User: A methionine on one helix of flagellar basal-body rod protein FlgC, from Planctomycetota, lies where both chains of an antibody Fv meet it. FlgC is the target, and these are the starting sequences.

Target: MDPIEISAAGLRAQRARMDLIAANLANGDTTSARTEVRDGEVRHVPFRRKLAVLLEGAGGLPVVTVVEDRSEFRAESRPGHPHASAAGTVLFPNVDPMVEMVDMMAASRAYEANLTAVEVAKSMHQSALRILG

Starting Fv: VH: DVQLQESGPSLVKPSQTLSLTCSVTGDSISFNFWSWIRKFPGNRLEYMGFVHGDIIEKYNPSLKSRISITRDTSKNQYYLDLNSVTTEDTATYYCANFVFDYWGQGTLVTVSA VL: DIVLTQSPATLSVTPGNSVSLSCRASQSVRKKLHWYQQKSHESPRLLIKYASERLSGIPSRFSGSGSGTDFTLSINSVETEDFGMYFCQQWTGSLLTFGGGTKLEIK

Co-folded model of the target and the binder:
Amino acid sequence: MDPIEISAAGLRAQRARMDLIAANLANGDTTSARTEVRDGEVRHVPFRRKLAVLLEGAGGLPVVTVVEDRSEFRAESRPGHPHASAAGTVLFPNVDPMVEMVDMMAASRAYEANLTAVEVAKSMHQSALRILG
Amino acid sequence: DVQLQESGPSLVKPSQTLSLTCSVTGDSISFNFWSWIRKFPGNRLEYMGFVHGDIIEKYNPSLKSRISITRDTSKNQYYLDLNSVTTEDTATYYCANFVFDYWGQGTLVTVSA
Amino acid sequence: DIVLTQSPATLSVTPGNSVSLSCRASQSVRKKLHWYQQKSHESPRLLIKYASERLSGIPSRFSGSGSGTDFTLSINSVETEDFGMYFCQQWTGSLLTFGGGTKLEIK
């Protein structure tokens, strides 16, 4: 039971991590996730990259916490863009698609490892049931 | 050793859907990135899009209304559908993996009446 | 869209000589520019990532440099196996784009 529970928690953690990475990739050009007023000007704030942080939860099982990447947004000159400032500058998300793809590959491999561990644990459980039954 | 192989028709009529298959051996497609790129006459390369599992699909905006990339994990294959083709879609189509480390051999598709 | 302009379109060289291929981006891509080689009847092959990082197994005669908008692929002492097409490629936002290519051919 503990091995199955541990591996299942790992599956959920890695899937949550993959979902955050997917959201980052999907929002790589989201130049307005919210609006704020700075110095009397309406300013579009782009999507900010999300990070999954794995923490130890109750019973030592992993829990995913979402935090924001505080690195700078990318500024580009795009006069005429609907989200451009008066100076013609647009802020783009702090998302590097290559980094997101590498992170996704790592998360996918961890997910595969947890799937394998779940299958092994299920096989051991089924063998134990045959012995008892 | 990952290997990719494109298959599908070499001739498609205008206004029809171009459908191609990429068969992958040496790795599972379930958890990796898989993409389509095409090379036009005159050697111009165009990235078309990618998928990752059931979670991510991202397409070149110029193709967004016409393109679909799907997969079948039981066959370890992924697919390109490009709708409403014109002669401008004549190209060699490649399937490729993450960061384009592994490419298929390419398949020439001609769009002609 | 970030347009990558490669020059020259064709470069003729005698084996043994050195060459430089240029790629200019319409906007800064910082260091997120990559170089590919495509020989006749072959698929493209990644040579250099992030402007200057040569992949494992790529001969040391290939080197990349640049940042921002101006990038160079250098080939010292060109060998006969080096002839073919060379493409630069960038991915800084949602749209991944390639340059128009430079054909490296024997003089």
């Amino acid at each position: 039971m503990d091995p199955i529970e541990i591996s299942a928690a790992g599956l959920r953690a890695q899937r949550a991590r993959m979902d955050l990475i997917a959201a980052n990739l999907a929002n790589g050009d989201t130049t307005s996730a919210r609006t704020e007023v700075r110095d009397g000007e309406v300013r579009h704030v782009p999507f900010r990259r999300k990070l999954a942080v794995l923490l130890e939860g109750a019973g030592g099982l992993p829990v995913v916490t979402v935090v924001e990447d505080r690195s700078e947004f990318r500024a580009e000159s795009r006069p005429g863009h609907p989200h451009a400032s008066a100076a013609g500058t647009v802020l783009f998300p702090n998302v590097d698609p290559m980094v997101e793809m590498v992170d996704m590959m790592a998360a996918s491999r961890a997910y595969e490892a947890n799937l394998t561990a779940v299958e092994v644990a299920k096989s051991m459980h089924q063998s134990a049931l045959r012995i008892l039954g | 050793d990952v290997q990719l192989q494109e298959s599908g028709p070499s001739l498609v009529k205008p206004s029809q859907t171009l459908s191609l298959t990429c068969s992958v051996t040496g790795d599972s497609i379930s958890f990796n990135f898989w993409s389509w790129i095409r090379k036009f006459p005159g050697n111009r390369l165009e990235y078309m899009g990618f998928v990752h599992g059931d979670i991510i699909e991202k397409y070149n905006p110029s193709l967004k209304s016409r393109i679909s990339i799907t997969r079948d994990t039981s066959k370890n294959q992924y697919y390109l559908d490009l709708n409403s083709v014109t002669t401008e879609d004549t190209a060699t189509y490649y399937c490729a993996n993450f960061v384009f480390d592994y490419w298929g051999q390419g398949t020439l598709v001609t769009v002609s009446a | 869209d970030i347009v990558l302009t490669q020059s020259p379109a064709t470069l003729s060289v005698t084996p043994g000589n050195s060459v430089s291929l240029s790629c200019r981006a319409s906007q800064s891509v910082r260091k997120k520019l990559h170089w590919y080689q495509q020989k006749s009847h072959e698929s493209p092959r990644l040579l250099i990532k992030y402007a200057s990082e040569r992949l494992s197994g790529i001969p040391s005669r290939f080197s990349g440099s640049g940042s921002g908008t101006d990038f160079t692929l250098s080939i010292n002492s060109v060998e006969t196996e080096d002839f073919g097409m060379y493409f630069c490629q960038q991915w800084t936002g949602s749209l991944l784009t390639f340059g128009g290519g430079t054909k490296l051919e024997i003089k």

What surrounds that methionine?

Advisor: It is target Met101, flanked by Met98, Met104 and Met105 in a nonpolar patch, with charged residues such as Asp96 and Arg109 around the edge. Heavy Phe33, heavy Phe98 and light Trp91 all rest against it. Binder residues are marked heavy or light, unmarked ones belong to the target, and numbering is sequential along each chain. All structures here are modelled, and every effect on binding is a computed judgment of the interface, not a measurement.

User: Each trial is compared with the parent, the best design so far. What does heavy p.Phe33Tyr/heavy p.His52Asn/light p.Trp91Val do?

Advisor: The combination is predicted to bind worse. In the parent, heavy Phe33 touches target Leu25, Met101 and Met104, heavy His52 meets Met104, and light Trp91 covers Pro97 and Met101. The variant has no reliable placement on the target. Added polarity and lost bulk may both matter, but their effects cannot be separated.

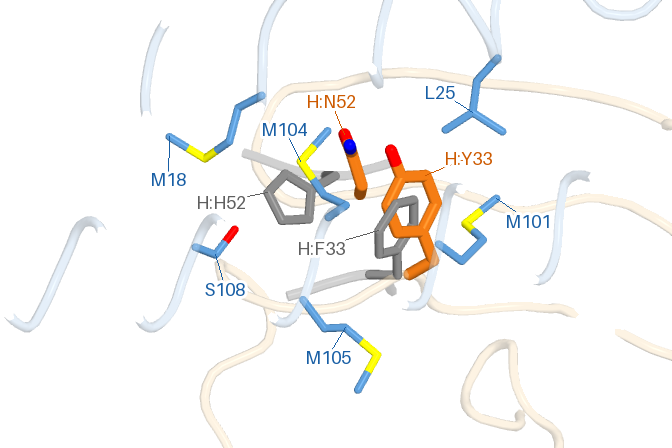
Heavy p.Phe33Tyr/p.His52Asn near target Leu25, Met101 and Met104, with old side chains gray, new ones orange and target residues blue. Only one of the repeated predictions is pictured each time, with dashes for its possible hydrogen bonds; only those that persist from model to model count as bonds in the text.

User: What about heavy p.Asp27Gln?

Advisor: It is predicted to be harmless, with no gain either, so the parent stays. Neither side chain at this CDR-H1 position keeps a lasting contact with the target. Elsewhere, heavy Asn32 loses target Met105 and heavy Val99 loses Met98, at no apparent cost.

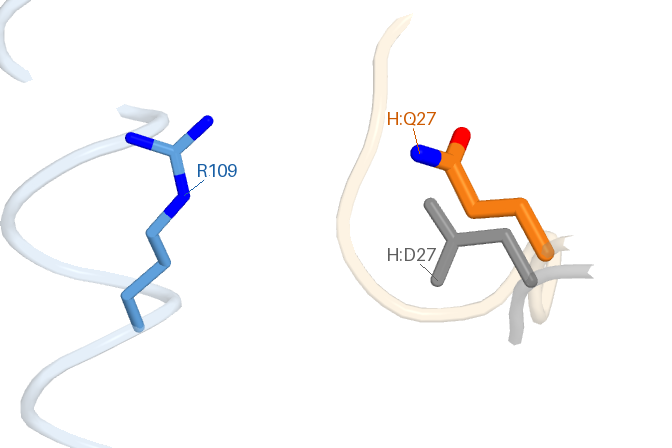
Heavy p.Asp27Gln with target Arg109.

User: And heavy p.Phe33Arg/p.Ile56Tyr/p.Lys58Arg?

Advisor: Computed binding goes down. Besides the nonpolar contacts of heavy Phe33, the parent has heavy Ile56 against target Ala22 and heavy Lys58 hydrogen bonded to the backbone of Leu25. The variant's binding mode is uncertain. Burying arginine among methionines could be costly, though the other substitutions may contribute.

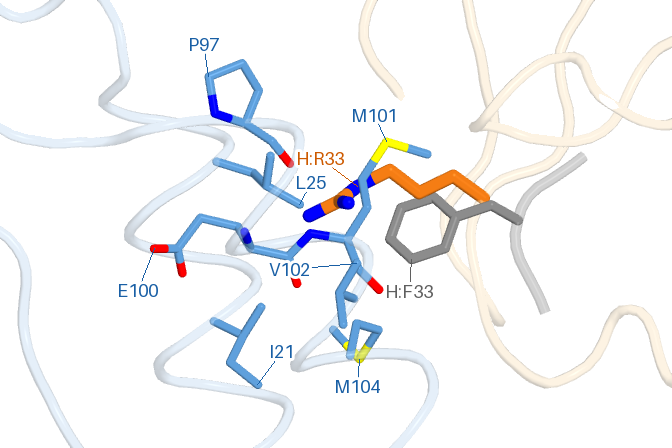
Heavy p.Phe33Arg, laid onto the parent's pose, near target Leu25, Met101 and Met104.

User: How does light p.Trp91Gln fare?

Advisor: It ranks lower, and the complex can no longer be modelled with confidence. The tryptophan in CDR-L3 lays a broad ring over target Pro97 and Met101, which a narrow, polar glutamine probably cannot replace.

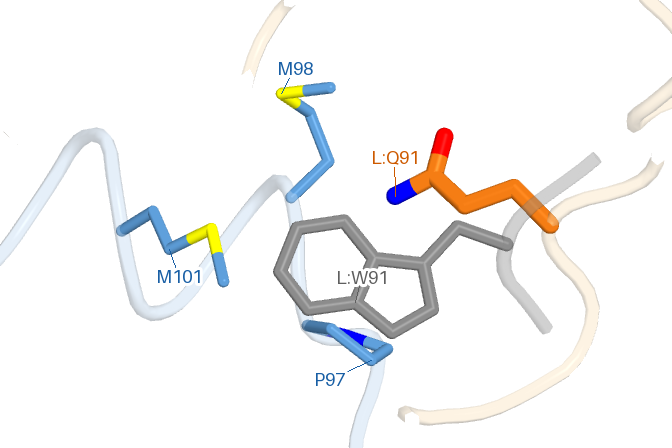
Light p.Trp91Gln with target Pro97, Met98 and Met101.

User: What happens with light p.Ser94His?

Advisor: Predicted affinity is about level, and the parent is kept. Serine touches target Asp29 and hydrogen bonds to it through both side chain and backbone. Histidine retains only the backbone bond, while heavy Asn32 loses Met105. The serine hydroxyl therefore seems dispensable.

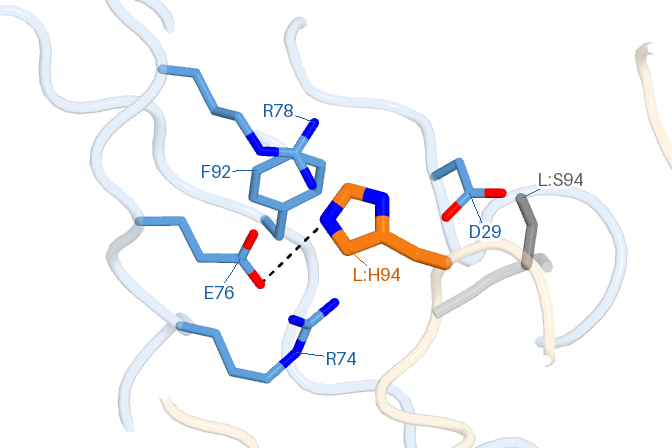
Light p.Ser94His near target Asp29 and Arg74.

User: What does heavy p.Lys58Glu do?

Advisor: This substitution is predicted to be harmful. The lysine in CDR-H2 donates a hydrogen bond to the backbone of target Leu25, whereas a charged glutamate has no hydrogen to offer a carbonyl. That may be why no dependable pose emerges.

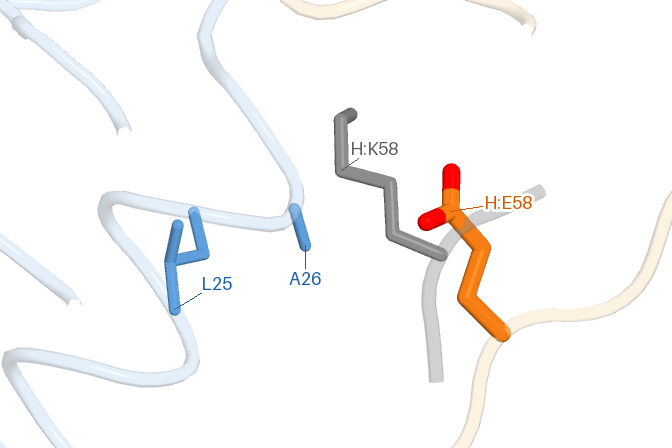
Heavy p.Lys58Glu with target Leu25 and Ala26.

User: And heavy p.His52Phe?

Advisor: It is predicted to bind better and becomes the parent. Both rings sit against target Met104, but phenylalanine offers a wholly nonpolar face of similar size, which plausibly suits methionine better. Nearby, heavy Phe31 gains Met18 and gives up Glu112.

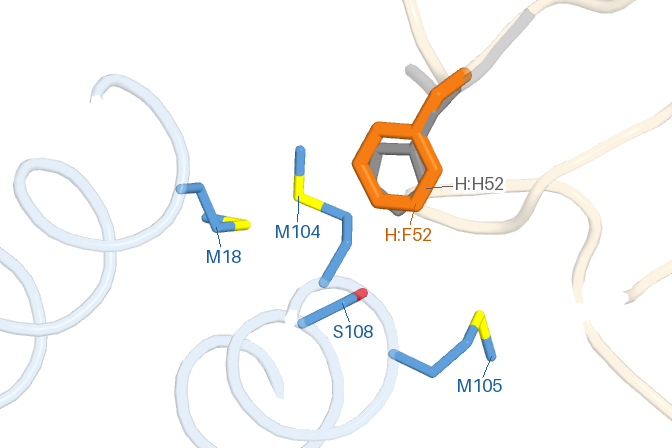
Heavy p.His52Phe near target Met18, Met104 and Ser108.

User: What about heavy p.Phe31Leu?

Advisor: Predicted affinity rises, so the leucine is carried forward. This CDR-H1 position keeps its backbone hydrogen bond to target Ser108 and its packing against Ser108 and Tyr111, while trading Met18 for Glu112. The smaller side chain may fit the helix more comfortably, though that trade alone does not explain the gain.

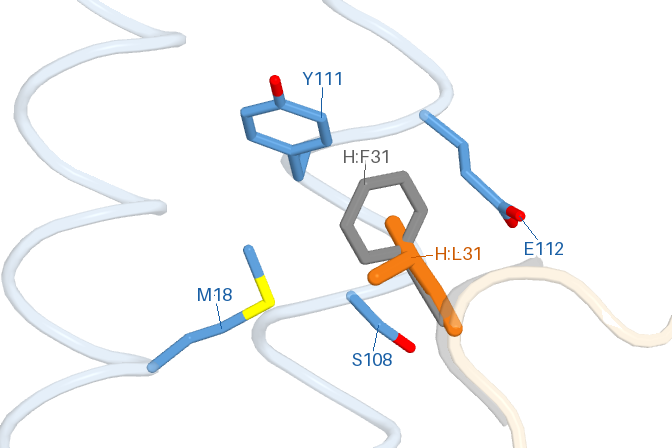
Heavy p.Phe31Leu with target Met18, Ser108, Tyr111 and Glu112.

User: How does light p.Trp91Ser compare?

Advisor: It is predicted to bind worse. In this parent the tryptophan spans target Pro97, Met98 and Met101, whereas serine reaches only Met98. At Asp96, light Lys32 swaps packing for a salt bridge and light Tyr50 loses a hydrogen bond. As with glutamine, the likely problem is the missing broad ring.

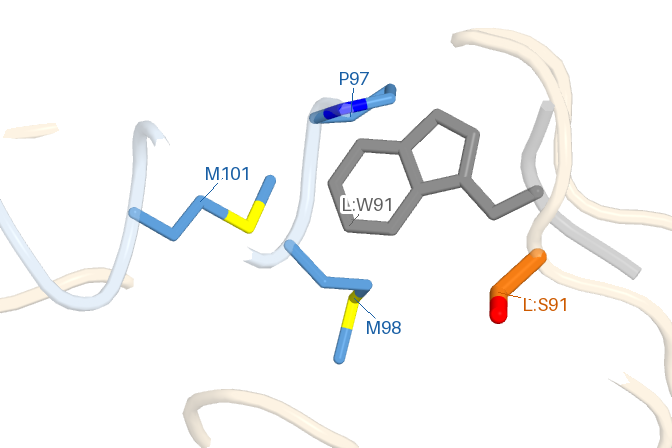
Light p.Trp91Ser with target Pro97, Met98 and Met101.

User: What comes of heavy p.Phe98Asn/heavy p.Val99Phe/light p.Lys32Tyr?

Advisor: Computed binding goes up, and all three enter the parent. In CDR-H3, heavy Asn98 still touches target Met101, while heavy Phe99 extends the valine's reach from Met101 to Val102 and Met105. Light Tyr32 rests on Asp96 as lysine did and adds a hydrogen bond, although light Tyr50 loses its bond there and light Trp91 loses Met98. Wider nonpolar coverage and the new bond could both help, but no substitution can take the credit alone.

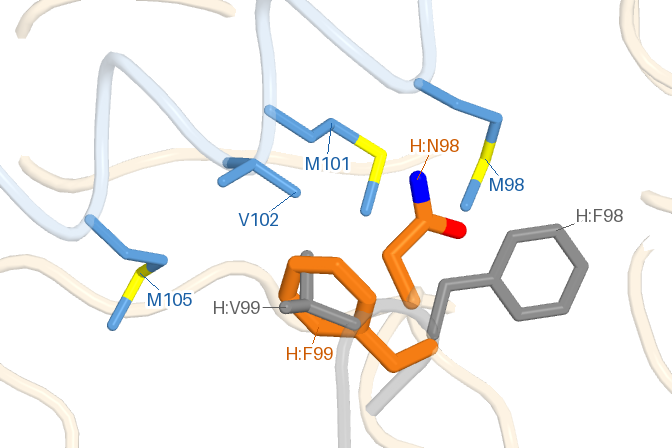
Heavy p.Phe98Asn/p.Val99Phe with target Met98, Met101, Val102 and Met105.

User: And heavy p.Phe33Ile?

Advisor: Predicted affinity falls sharply. The phenylalanine now touches target Leu25, Met101, Met104 and Met105, and with isoleucine the Fv finds no convincing position. Being nonpolar seems insufficient here, since a shorter, branched side chain probably cannot fill the ring's space.

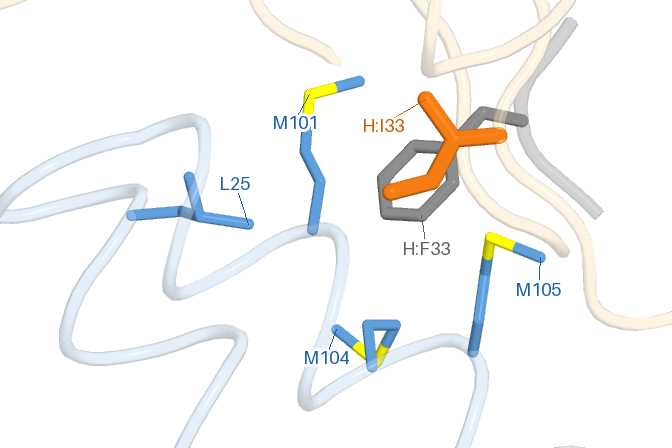
Heavy p.Phe33Ile with target Leu25, Met101, Met104 and Met105.

User: What about heavy p.Phe52Leu/heavy p.Phe99Val/light p.Arg30Tyr?

Advisor: This variant ranks far lower. Heavy Leu52 still meets target Met104, but heavy Val99 falls short of Met105. Light Tyr30 keeps arginine's contact with Arg74, removes the clash of like charges and bonds to the backbone of Ala75.

Elsewhere, salt bridges form from heavy Asp27 to Arg109 and heavy Lys58 to Asp29, and heavy Phe50 reaches Met101. However, heavy Leu31 loses Glu112, heavy Phe33 loses Met105 and heavy Ile55 loses Met18. The new contacts apparently cannot offset the lost packing, though the blame cannot be divided from this trial.

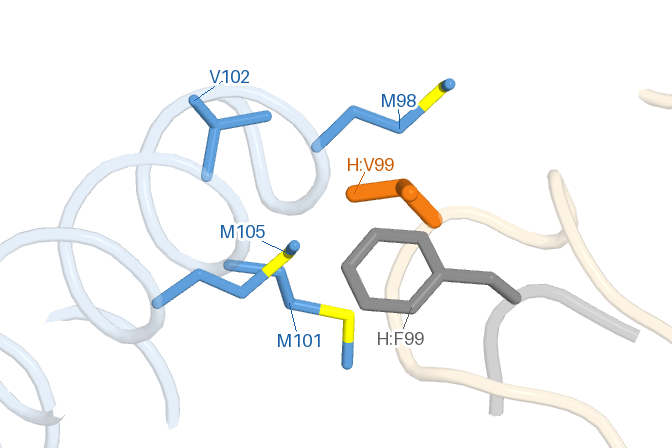
Heavy p.Phe99Val with target Met98, Met101, Val102 and Met105.

User: What does light p.Thr92Gly do?

Advisor: It is predicted to be helpful and joins the parent. The hydrogen bond to target Arg74 comes from the backbone, so it survives. Light Arg30 gains a salt bridge with Asp96, light Tyr32 reaches Met98, and light Gln27 gains packing on Glu76 while losing a bond to Arg78. Glycine may give the neighboring loops room to settle.

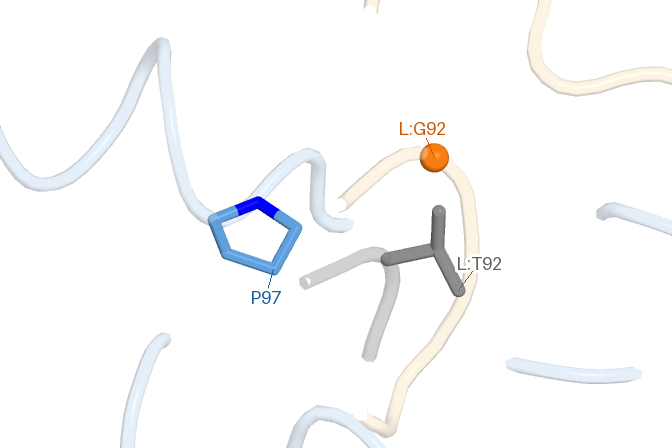
Light p.Thr92Gly with target Pro97.

User: And heavy p.Asn32Ala?

Advisor: Computed binding goes down steeply. In this parent the asparagine hydrogen bonds to target Arg109, while alanine cannot and only grazes Met105. Heavy Phe99 picks up Val102, but that seems a poor exchange for a polar anchor at the edge of the patch.

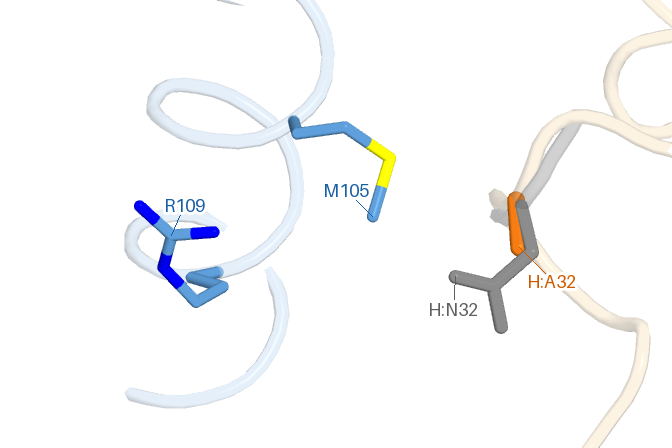
Heavy p.Asn32Ala with target Met105 and Arg109.

User: How does light p.Arg30Lys fare?

Advisor: It ranks about the same, so arginine stays. Lysine preserves the salt bridge with target Asp96 and no longer lies close to the positive Arg74. Either basic side chain appears to serve, and easing the repulsion brings no clear benefit.

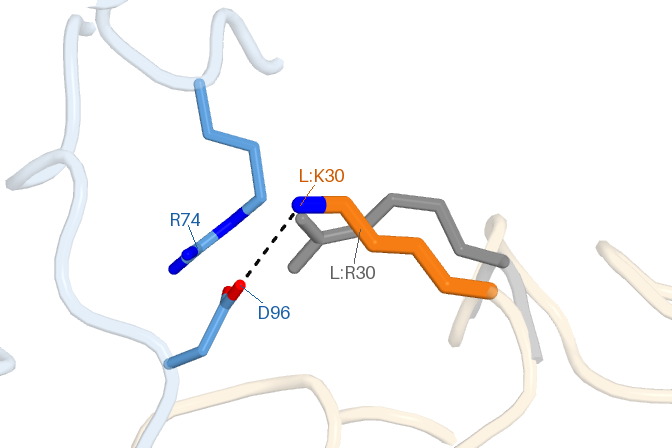
Light p.Arg30Lys with target Arg74 and Asp96.

User: What happens with heavy p.Phe52Trp?

Advisor: It is predicted to bind much worse. Tryptophan still contacts target Met104, and heavy Phe99 gains Val102, but heavy Leu31 loses Ser108 and Glu112, and heavy Ile56 loses Ala26. The larger ring may prop its neighbors away from the target.

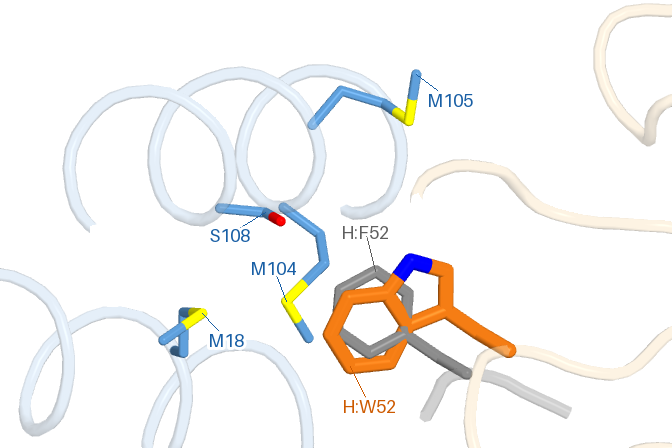
Heavy p.Phe52Trp near target Met18, Met104 and Ser108.

User: And heavy p.Phe52Leu by itself?

Advisor: Predicted affinity falls a long way. Leucine only brushes target Met104, and the Fv shifts. Heavy Leu31 loses Glu112, heavy Phe33 loses Met105 and heavy Lys58 loses its bond to Leu25, despite new contacts from heavy Phe99 to Val102 and the light Gly93 backbone to Arg74. This substitution could thus explain much of the drop in the earlier combination containing it. Taken with histidine and tryptophan, it suggests a need for a flat, nonpolar ring of moderate size.

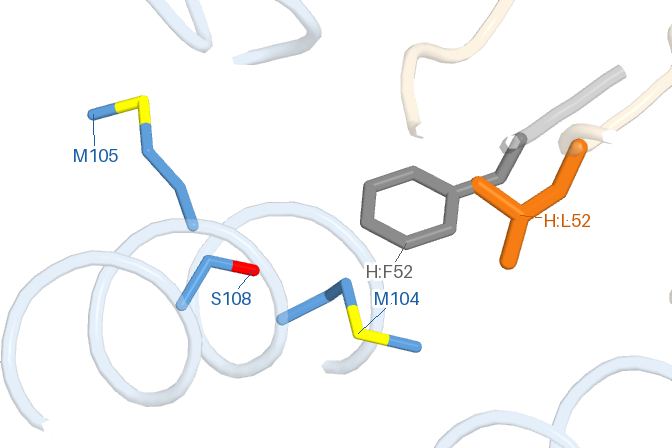
Heavy p.Phe52Leu with target Met104, Met105 and Ser108.

User: Which design is best overall, and what does this target want?

Advisor: The best carries heavy p.Phe31Leu/p.His52Phe/p.Phe98Asn/p.Val99Phe and light p.Lys32Tyr/p.Thr92Gly. It ranks far higher than the start and its interface is modelled confidently, though real binding is unknown.

Final Fv: VH: DVQLQESGPSLVKPSQTLSLTCSVTGDSISLNFWSWIRKFPGNRLEYMGFVFGDIIEKYNPSLKSRISITRDTSKNQYYLDLNSVTTEDTATYYCANNFFDYWGQGTLVTVSA VL: DIVLTQSPATLSVTPGNSVSLSCRASQSVRKYLHWYQQKSHESPRLLIKYASERLSGIPSRFSGSGSGTDFTLSINSVETEDFGMYFCQQWGGSLLTFGGGTKLEIK

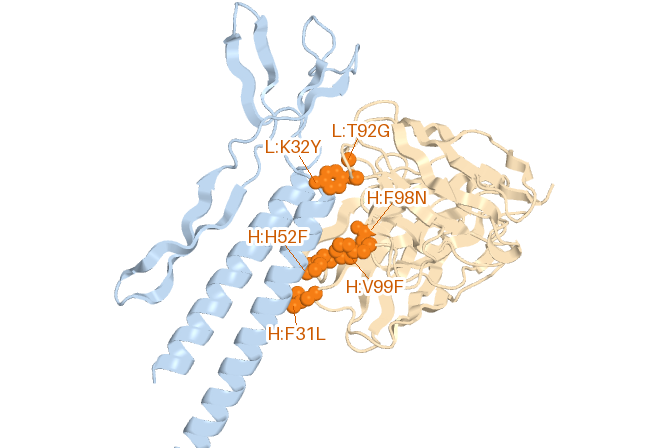
The final complex, with the target pale blue, the binder pale orange and side chains that differ from the start as orange spheres.

The predictions favor well-fitted aromatic rings over the target's methionines: heavy Phe33 across Leu25, Met101, Met104 and Met105, heavy Phe52 on Met104, and light Trp91 over Pro97, Met98 and Met101. Heavy Phe99 adds coverage of Met101 and Met105, although its benefit appears only together with heavy Asn98 and light Tyr32.

Around the edge, they favor hydrogen bonding from heavy Asn32 to target Arg109 and from heavy Lys58 to the Leu25 backbone. Smaller residues are preferred where the backbone makes the bond, with leucine at heavy 31 and glycine at light 92. Light 30 accepts either arginine or lysine opposite Asp96, and heavy 27 and light 94 tolerate the substitutions tried.

The predictions argue against replacing the rings at heavy 33 and light 91 with smaller side chains, putting leucine or tryptophan at heavy 52, stripping the amide from heavy 32, or reversing the charge at heavy 58.